# Designing a three-helix-style contact surface against a Peptidase A2 domain: the loop, helix 3 and their neighbours

## The target and its site

The target is a Peptidase A2 domain-containing protein from Acidobacteriota, and the sequence used here may be one domain of it. Peptidase A2 is a family of aspartic peptidases related to the retroviral proteases.

Target sequence: MSFQLNFDSLVNYDAGQPGITLDVSLRLVRDTVGCEAKVDTGSTFSIFGRKVGEDLGLTIEDGLKRTVSTVTGNFVVYLHEVTLIVAGFELDALVGFAADESFRRHVLGRRGFLDQSVVGLVDYEGRLYLSRYIPEMSGARPIRSQSQD

The site is mostly strand surface. Target residues Arg27 and Leu28, Leu64 to Arg66, Leu79 to Thr83, and Asp92 to Leu94 lie in strands. Phe45, Leu58 and Arg111 come from loops, while Asp62, Asp115 and Gln116 sit in helices. So the site offers greasy patches, exposed strand backbone and several charges.

The binder is a 94-residue minibinder.

Starting binder sequence: MPGFRLNEGGKEMSPEDQEELLEDIRQHPEEYAEIMEAMEKQPYFVGRALYELYGIPREDAPAVKAYLQELFKDPEFRAALRAAAEAARRARAQ

Predicted structure:
């Protein structure tokens, strides 16, 4: 017995790099900013550098202030509501922008990205399969089918 | 912070829901003051924060947001909430 998932998109990434990265665009009203972000299943939120938020026209400190704890210390983010555009999908998300201008590591996290996605990863081949997660009525779950023998 | 929820999920705020929300605001003034400031400062605020940060179920967030928007129009309510949030913050710092 096996399980099967269907995907709408395939992203090829360089498996030789230390992180799994995707091209992502952020949109607010009519402004759009593109960057690369690392997929990070260990991050609650997606987090972007301060300049990304400023280029979207945001006043960063008007967001909801949160402190993110890491093994190397704490840093401050401000949470704002934006549209994420990734692999051809639009996802409404609450994302963080770092207060410190030196922060440049963009990450795609659990809330607003992973929790709105179906993800298949074949890391040896550098393949990331993606679909938008669409819950069924009550008891939403991934679509699956019995596999062939 | 406890997650406020409607007694009938995804419905309008009943009078009982309104009283329960007012009690939740009294118990969590810093969080609701934060929501109030977000509603004032962020013109693109659609209320995703209510379920991502404050534990209000997604199906309840639109009704809760609408009710909070009405509450926050009252300048006396806003001043009282800011004062309660400041008092709570000072109590934590001591």
């Amino acid at each position: 017995m096996s399980f099967q998932l269907n995907f709408d998109s395939l992203v090829n990434y360089d498996a030789g790099q230390p992180g799994i990265t995707l091209d992502v665009s952020l949109r607010l009203v009519r402004d759009t900013v593109g960057c690369e972000a690392k997929v990070d299943t260990g991050s609650t939120f997606s987090i972007f550098g301060r300049k990304v938020g400023e280029d979207l026209g945001l006043t960063i400190e008007d967001g909801l202030k949160r402190t993110v704890s890491t093994v190397t210390g704490n840093f401050v983010v401000y949470l704002h509501e934006v549209t994420l555009i990734v692999a051809g999908f639009e996802l409404d998300a609450l994302v963080g922008f770092a207060a410190d201008e030196s922060f440049r590591r963009h990450v795609l996290g659990r809330r607003g990205f992973l929790d709105q996605s179906v993800v298949g990863l074949v890391d040896y081949e550098g393949r990331l399969y993606l679909s938008r997660y669409i819950p069924e009525m009550s008891g939403a779950r991934p679509i699956r089918s019995q596999s062939q023998d | 912070m406890p997650g406020f929820r409607l007694n009938e999920g995804g419905k309008e705020m009943s009078p009982e829901d309104q009283e329960e929300l007012l009690e939740d605001i009294r118990q969590h003034p810093e969080e609701y003051a934060e929501i109030m400031e977000a509603m004032e400062k962020q013109p693109y605020f659609v209320g995703r924060a209510l379920y991502e940060l404050y534990g209000i179920p997604r199906e309840d967030a639109p009704a809760v947001k609408a009710y909070l928007q009405e509450l926050f129009k009252d300048p006396e309510f806003r001043a009282a909430l800011r004062a309660a949030a400041e008092a709570a913050r000072r109590a934590r710092a001591q």

In the starting model, binder helix 2 supplies Glu34, which packs on target Leu64 and forms a salt bridge with target Arg66. Ala38 also packs on Leu64, and Lys41 on Asp62. The loop from Gln42 to Gly47 leads into helix 3, where Arg48, Ala49, Glu52 and Leu53 meet the target. The backbones of Val46, Gly47, Arg48 and Ala49 all hydrogen-bond to target Glu81.

Structures and effects alike are computed, the effects from scores of the modelled interface; nothing here has been measured in an experiment. Each step is compared with the parent sequence, meaning the best design so far.

## The N-terminal loop and the loop before helix 3

The first step is glutamate 8 to serine, in the binder's N-terminal loop. Predicted affinity stays about the same, and the starting design remains the parent sequence. Neither side chain has a steady contact with the target, which fits the flat result. The one recorded difference is elsewhere: binder Leu53 no longer packs on target Leu64.

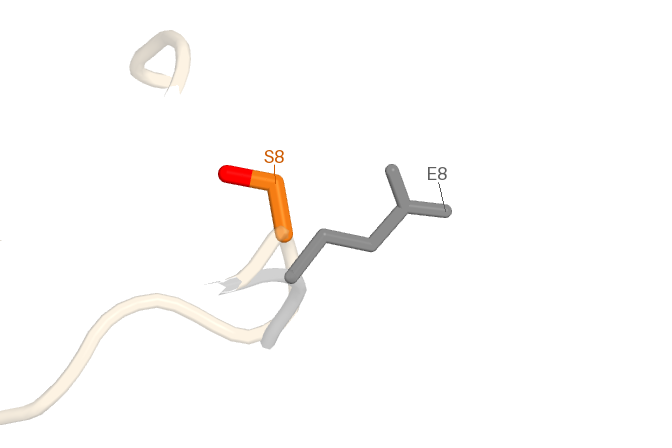
Close-up of glutamate 8 to serine, with the old side chain gray, the new one orange and any target residues blue; the old binder is laid onto the new pose, and no target residue is close enough to be drawn. In every panel, a dashed line is a polar contact in that particular model; a bond that most other predictions lack is treated as absent in the text.

The next step pairs two substitutions, phenylalanine 45 to alanine in the loop and arginine 48 to methionine in helix 3. The double variant is a far poorer predicted binder, so the parent sequence is unchanged. In the parent, Phe45 only grazes target Glu81, while Arg48 packs across Glu81, Asp92, Ala93 and Leu94 and its side chain hydrogen-bonds to the backbone of Asp92. The model cannot place the variant reliably, so there are no new contacts to compare. Both changes remove something, an aromatic ring in one case and a charge in the other, and this step cannot say which matters.

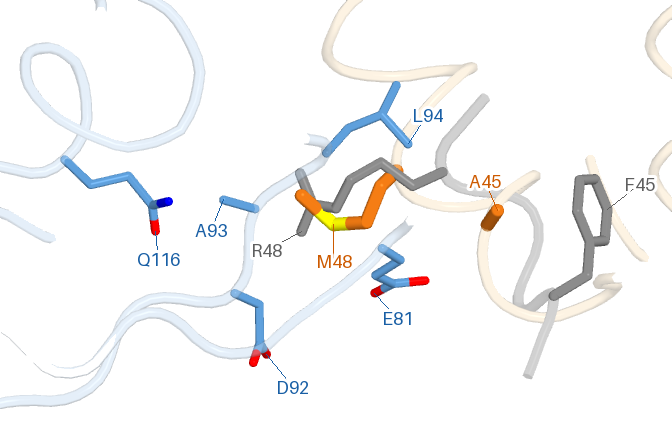
Close-up of phenylalanine 45 to alanine and arginine 48 to methionine, with target residues Glu81, Asp92, Ala93, Leu94 and Gln116.

Tyrosine 44 to arginine, in the same loop, comes next. Computed binding goes up plainly, and this variant becomes the parent sequence. Tyr44 packs on target Leu28 and Val29. Arg44 keeps Leu28 but otherwise turns to Glu81, Val82, Thr83 and Asp92, with a hydrogen bond to Thr83 and a salt bridge to Asp92. The likely reason is charge: a positive side chain suits a spot beside an acidic residue. The pose also shifts, with Pro43 now packing on target Leu58 and Arg48 no longer packing on Glu81.

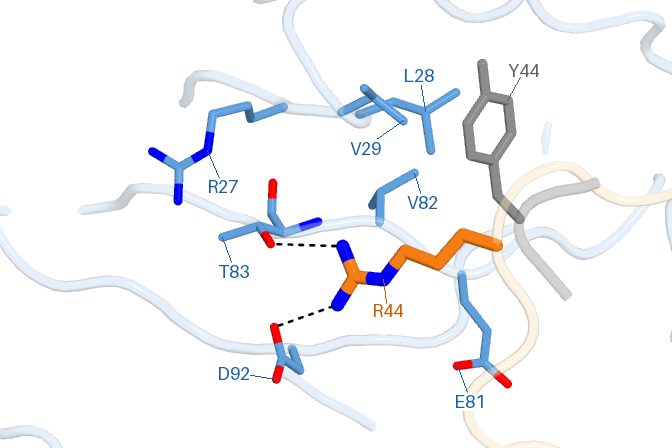
Close-up of tyrosine 44 to arginine, with target residues Arg27, Leu28, Val29, Glu81, Val82, Thr83 and Asp92.

## The start of helix 3

Alanine 49 to serine, in helix 3, is tried together with glycine 55 to valine, in the loop that follows. There is a large predicted loss, and the Arg44 design stays the parent sequence. Ala49 hydrogen-bonds through its backbone to target Glu81, and Gly55 lies only loosely against target Pro142 and Ile143. The variant gets no dependable pose. Serine is a small change and valine a bulkier one, but with both present the blame cannot be assigned.

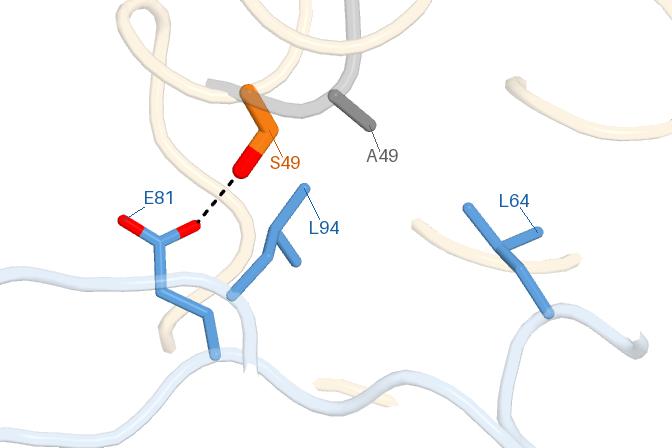
Close-up of alanine 49 to serine, with target residues Leu64, Glu81 and Leu94.

Another pair follows: arginine 48 to isoleucine in helix 3, and alanine 80 to arginine in helix 5. Together they give a plain rise in predicted affinity, and both are carried into the new parent sequence. Ile48 keeps the backbone hydrogen bond to target Glu81 and packs on Glu81, Asp92, Ala93 and Leu94. It gives up the arginine's side-chain hydrogen bond to the backbone of Asp92. A greasy side chain plausibly suits Ala93 and Leu94, though Arg80, which has no steady target contact, came along too and its share is unknown. Elsewhere, Arg44 gains a hydrogen bond to the backbone of Val82, and Ala49 now packs on Leu94.

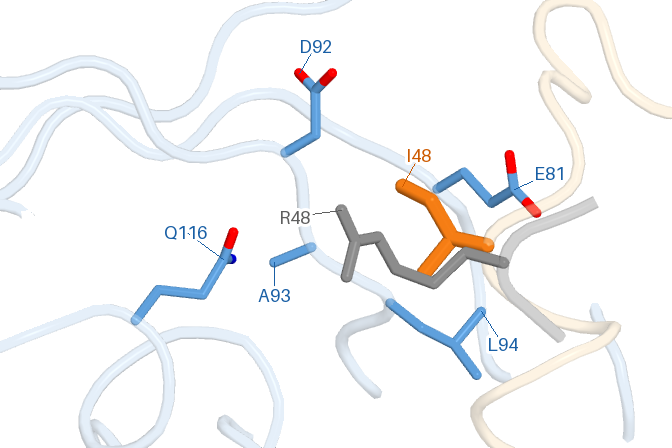
Close-up of arginine 48 to isoleucine, with target residues Glu81, Asp92, Ala93, Leu94 and Gln116.

Now glutamine 42 to valine, in the loop, is combined with alanine 49 to tryptophan, in helix 3. Predicted affinity falls sharply, and the parent sequence stands. In the parent, the Gln42 side chain hydrogen-bonds to the backbone of target Asp62, while Ala49 pairs its backbone with Glu81 and packs on Leu94. The variant's placement is too uncertain to read. Valine cannot make the glutamine's side-chain hydrogen bond, and tryptophan is far larger than alanine; either could be the problem.

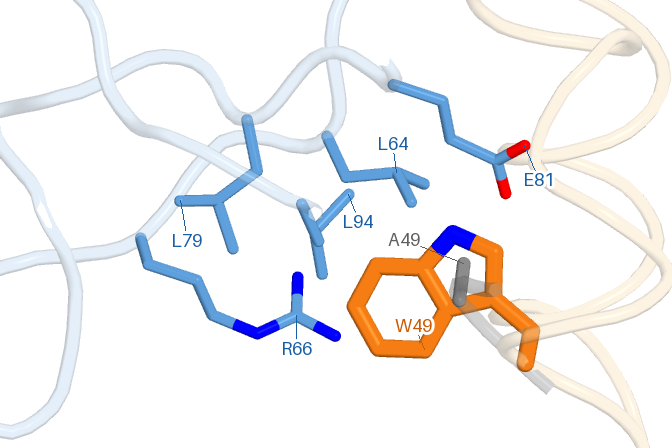
Close-up of alanine 49 to tryptophan, with the variant laid onto the earlier design's pose and target residues Leu64, Arg66, Leu79, Glu81 and Leu94.

## Back to the N-terminal loop, then positions 42 and 46

Arginine 5 to serine returns to the N-terminal loop. It is a much poorer predicted binder, and the parent sequence does not change. Neither Arg5 nor Ser5 has a steady contact with the target. The pose shifts and Pro43 loses its packing on target Leu28, but that is a modest change beside so large a drop. The contacts do not really explain this one.

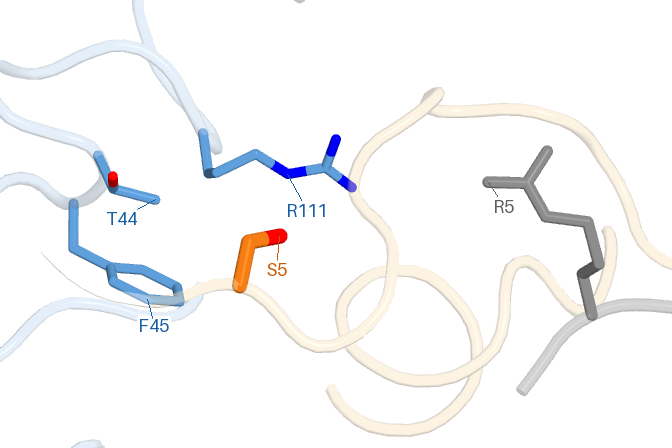
Close-up of arginine 5 to serine, with the old binder laid onto the new pose and target residues Thr44, Phe45 and Arg111.

Two loop substitutions come next as a pair, glutamine 42 to leucine and valine 46 to isoleucine. Computed binding drops a long way, and the parent sequence is kept. Gln42 again stands to lose its side-chain hydrogen bond to the backbone of target Asp62, which leucine cannot make. Val46 contributes a backbone hydrogen bond to Glu81. No trustworthy pose emerges, so the cause stays open between the two.

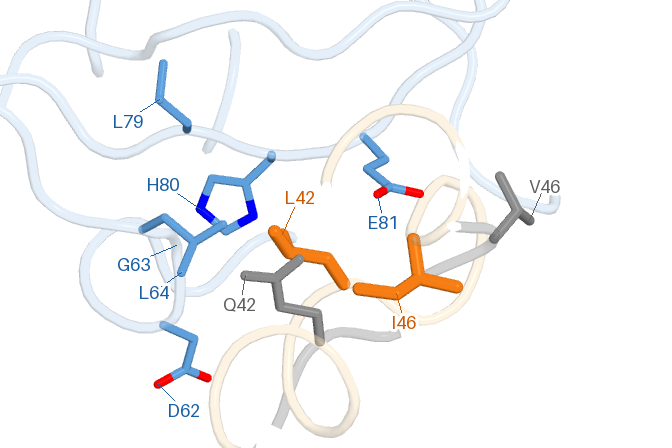
Close-up of glutamine 42 to leucine and valine 46 to isoleucine, with the variant laid onto the earlier design's pose and target residues Asp62, Gly63, Leu64, Leu79, His80 and Glu81.

Valine 46 to isoleucine is then tested alone. This time there is a plain predicted gain, and Ile46 joins the parent sequence. The backbone hydrogen bond to target Glu81 is kept, and the side chain now packs on Asp92, probably because isoleucine is slightly larger. Arg44 stops packing on Val82, a small price. The result also shows that Ile46 is not harmful by itself, so suspicion in the previous pair moves to Leu42, or to the combination.

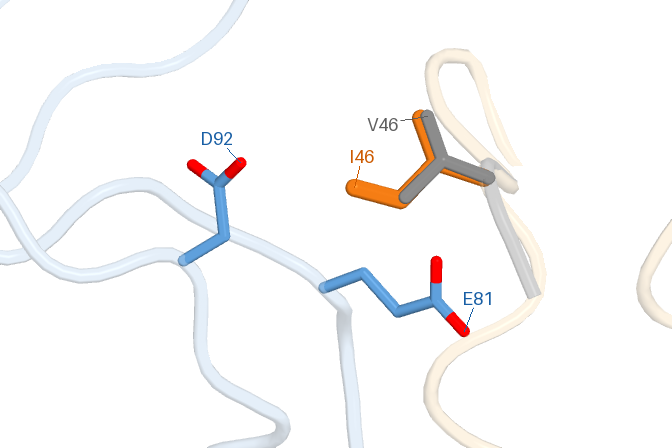
Close-up of valine 46 to isoleucine, with target residues Glu81 and Asp92.

## The turn at Gly47 and the residues behind it

Glycine 47 to lysine changes the last loop residue before helix 3. Predicted affinity decreases heavily, and the parent sequence holds. Gly47 hydrogen-bonds through its backbone to target Glu81. With lysine the model finds no reliable arrangement. Lysine's charge might have been expected to suit Glu81, so the likelier trouble is the bulk of a long side chain where there was none.

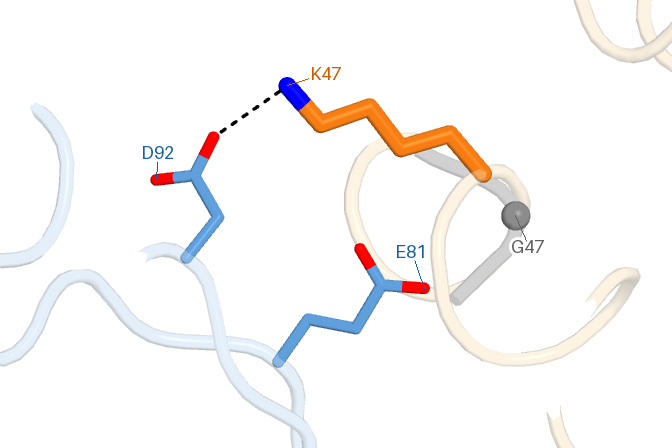
Close-up of glycine 47 to lysine, with target residues Glu81 and Asp92.

Arginine 58 to lysine, in helix 4, keeps the positive charge. Even so, it is a far poorer predicted binder, and the parent sequence remains. Both side chains only brush target Gln116. The pose shifts, Glu52 loses its backbone hydrogen bond to target Arg111, and Phe45 picks up packing on Glu81. The lost hydrogen bond may contribute, but the contacts at position 58 itself do not account for the size of the fall.

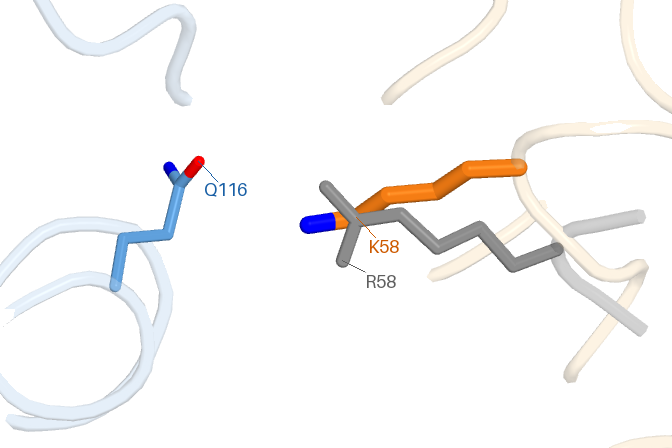
Close-up of arginine 58 to lysine, with target residue Gln116.

Tyrosine 54 to glutamine sits in the loop after helix 3. It brings a large predicted loss, leaving the parent sequence as it was. Tyr54 has only light contact with target Leu64 and Arg66, and the glutamine variant has no pose worth interpreting. Losing an aromatic ring may matter here, but such slight contacts are thin evidence.

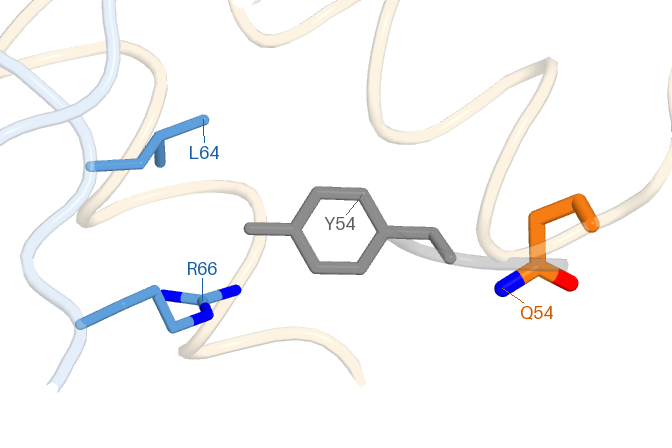
Close-up of tyrosine 54 to glutamine, with the variant laid onto the earlier design's pose and target residues Leu64 and Arg66.

## The charged contacts at positions 44 and 52

Arginine 44 to phenylalanine, in the loop, is paired with glutamate 52 to asparagine, in helix 3. Predicted affinity collapses, and the parent sequence carries on. Arg44 holds a salt bridge to target Asp92 and hydrogen bonds to Thr83 and the backbone of Val82. Glu52 holds a salt bridge to target Arg111, despite sitting near the like charge of Asp115. Both substitutions erase a charge that has an opposite partner, which probably hurts, but the pair does not show how much each costs, and the variant's pose is unreliable.

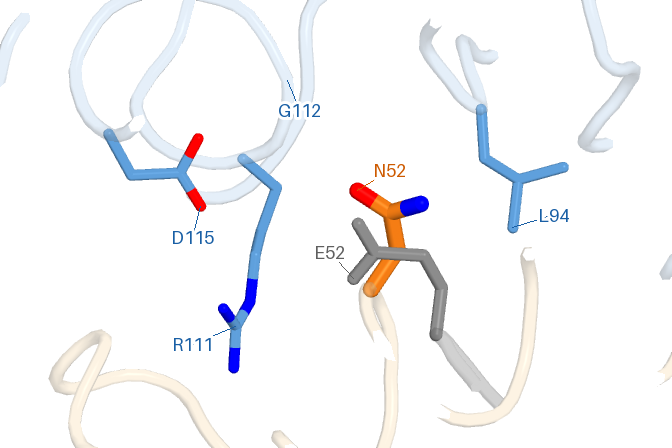
Close-up of glutamate 52 to asparagine, with target residues Leu94, Arg111, Gly112 and Asp115.

Arginine 44 to tyrosine, which restores the original residue, is tried with tyrosine 54 to phenylalanine. The double variant's computed binding goes down severely, and the parent sequence stays put. Tyr44 returns to packing on target Leu28 and Val29, without the salt bridge to Asp92 or the hydrogen bonds at Val82 and Thr83. Phe54 has no steady contact. As the pose shifts, Glu34 loses both Leu64 and its salt bridge with Arg66, and Gln42 loses its hydrogen bond at Asp62. New packing by Ile35, Phe45 and Ile46 does not compensate. Lost polar and charged contacts are a fair explanation, shared between two substitutions.

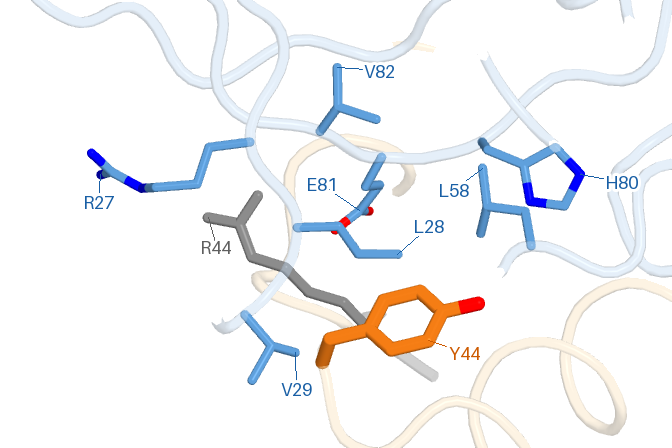
Close-up of arginine 44 to tyrosine, with target residues Arg27, Leu28, Val29, Leu58, His80, Glu81 and Val82.

Glutamate 52 to glutamine then changes position 52 alone. Again the predicted loss is large, and the parent sequence is retained. Glutamine is close to glutamate in size but has no charge, so it cannot form the salt bridge with target Arg111. That is the probable reason, even though the change also removes the like-charge clash with Asp115. The model gives no firm pose to check this against.

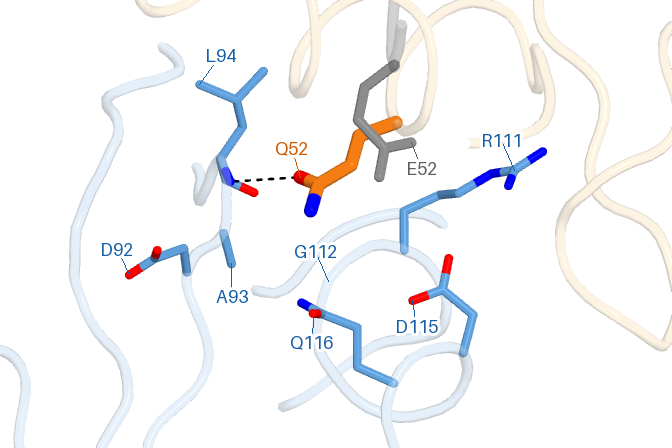
Close-up of glutamate 52 to glutamine, with target residues Asp92, Ala93, Leu94, Arg111, Gly112, Asp115 and Gln116.

## The loop again: positions 47 and 42

Glycine 47 to alanine adds the smallest possible side chain at this position. It is still a far poorer predicted binder, and the parent sequence is not replaced. Ala47 has no steady target contact, and the backbone hydrogen bonds from both 47 and Ile46 to target Glu81 disappear. Ile46 also leaves Asp92, and Pro43 leaves Leu58. Gln42 gains a hydrogen bond to His80 and Phe45 packs on Leu64 and His80, without making up the difference. The inference is that even a methyl group is poorly tolerated here.

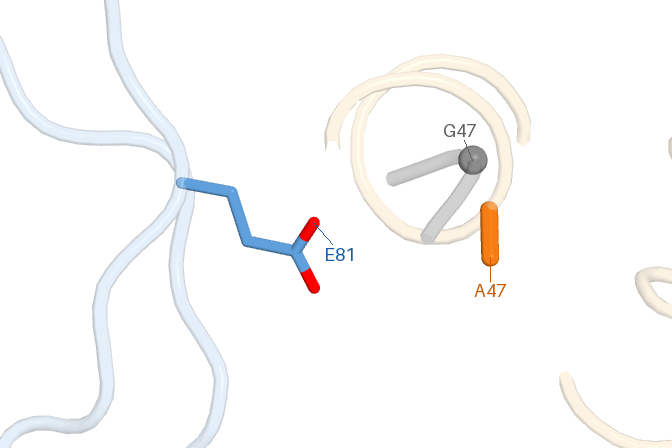
Close-up of glycine 47 to alanine, with target residue Glu81.

Glutamine 42 to tyrosine tests position 42 by itself. Predicted affinity falls, plainly but less drastically than in many other steps, and the parent sequence is unchanged. Gln42 packs on target Asp62 and hydrogen-bonds to its backbone. Tyr42 instead hydrogen-bonds to the backbone of Leu79 and packs on His80 and Glu81, while Arg44 loses its packing on Leu28. The larger aromatic side chain finds contacts, but apparently at its neighbour's expense.

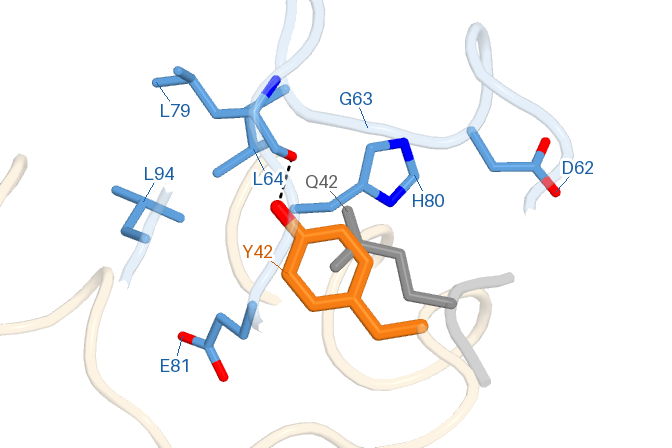
Close-up of glutamine 42 to tyrosine, with target residues Asp62, Gly63, Leu64, Leu79, His80, Glu81 and Leu94.

The best design overall is therefore the parent sequence that carries Arg44, Ile46, Ile48 and Arg80. It is a far better predicted binder than the starting design, and its modelled interface is confident.

Final binder sequence: MPGFRLNEGGKEMSPEDQEELLEDIRQHPEEYAEIMEAMEKQPRFIGIALYELYGIPREDAPAVKAYLQELFKDPEFRARLRAAAEAARRARAQ

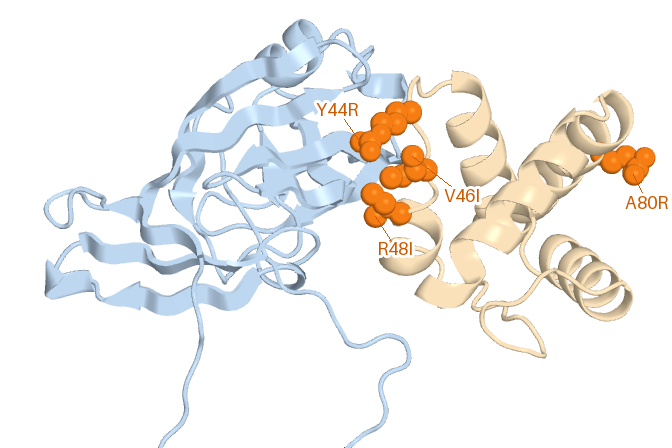
The whole final complex, with the target pale blue, the binder pale orange and the side chains that differ from the start shown as orange spheres.

## What this target wants from a binder

The predictions favor a binder that lines up its backbone from position 46 to 49 against target Glu81 and keeps that stretch compact. Position 47 should stay glycine, since both alanine and lysine are costly. Position 49 looks best as alanine, although serine and tryptophan were each tested only alongside another change.

Around that stretch, position 44 wants a positive, hydrogen-bonding side chain for Asp92 and Thr83; arginine beats tyrosine when changed alone. Position 46 favors isoleucine over valine. Position 48 seems to accept isoleucine against Ala93 and Leu94, with the caveat that Arg80 arrived in the same step. Position 42 favors glutamine, which reaches the backbone of Asp62; tyrosine is worse alone, and valine and leucine fare badly in pairs.

Position 52 needs a negative charge for Arg111, as the glutamine swap suggests. Glu34, Ala38, Lys41 and Leu53 also contribute in the model, but none was varied, so their importance is untested.

What to avoid is adding bulk at 47, neutralizing 52, or assuming that residues with little contact are free to change. Arg5, Tyr54 and Arg58 barely meet the target, yet changing any one of them alone brings a large predicted loss that the contacts do not fully explain.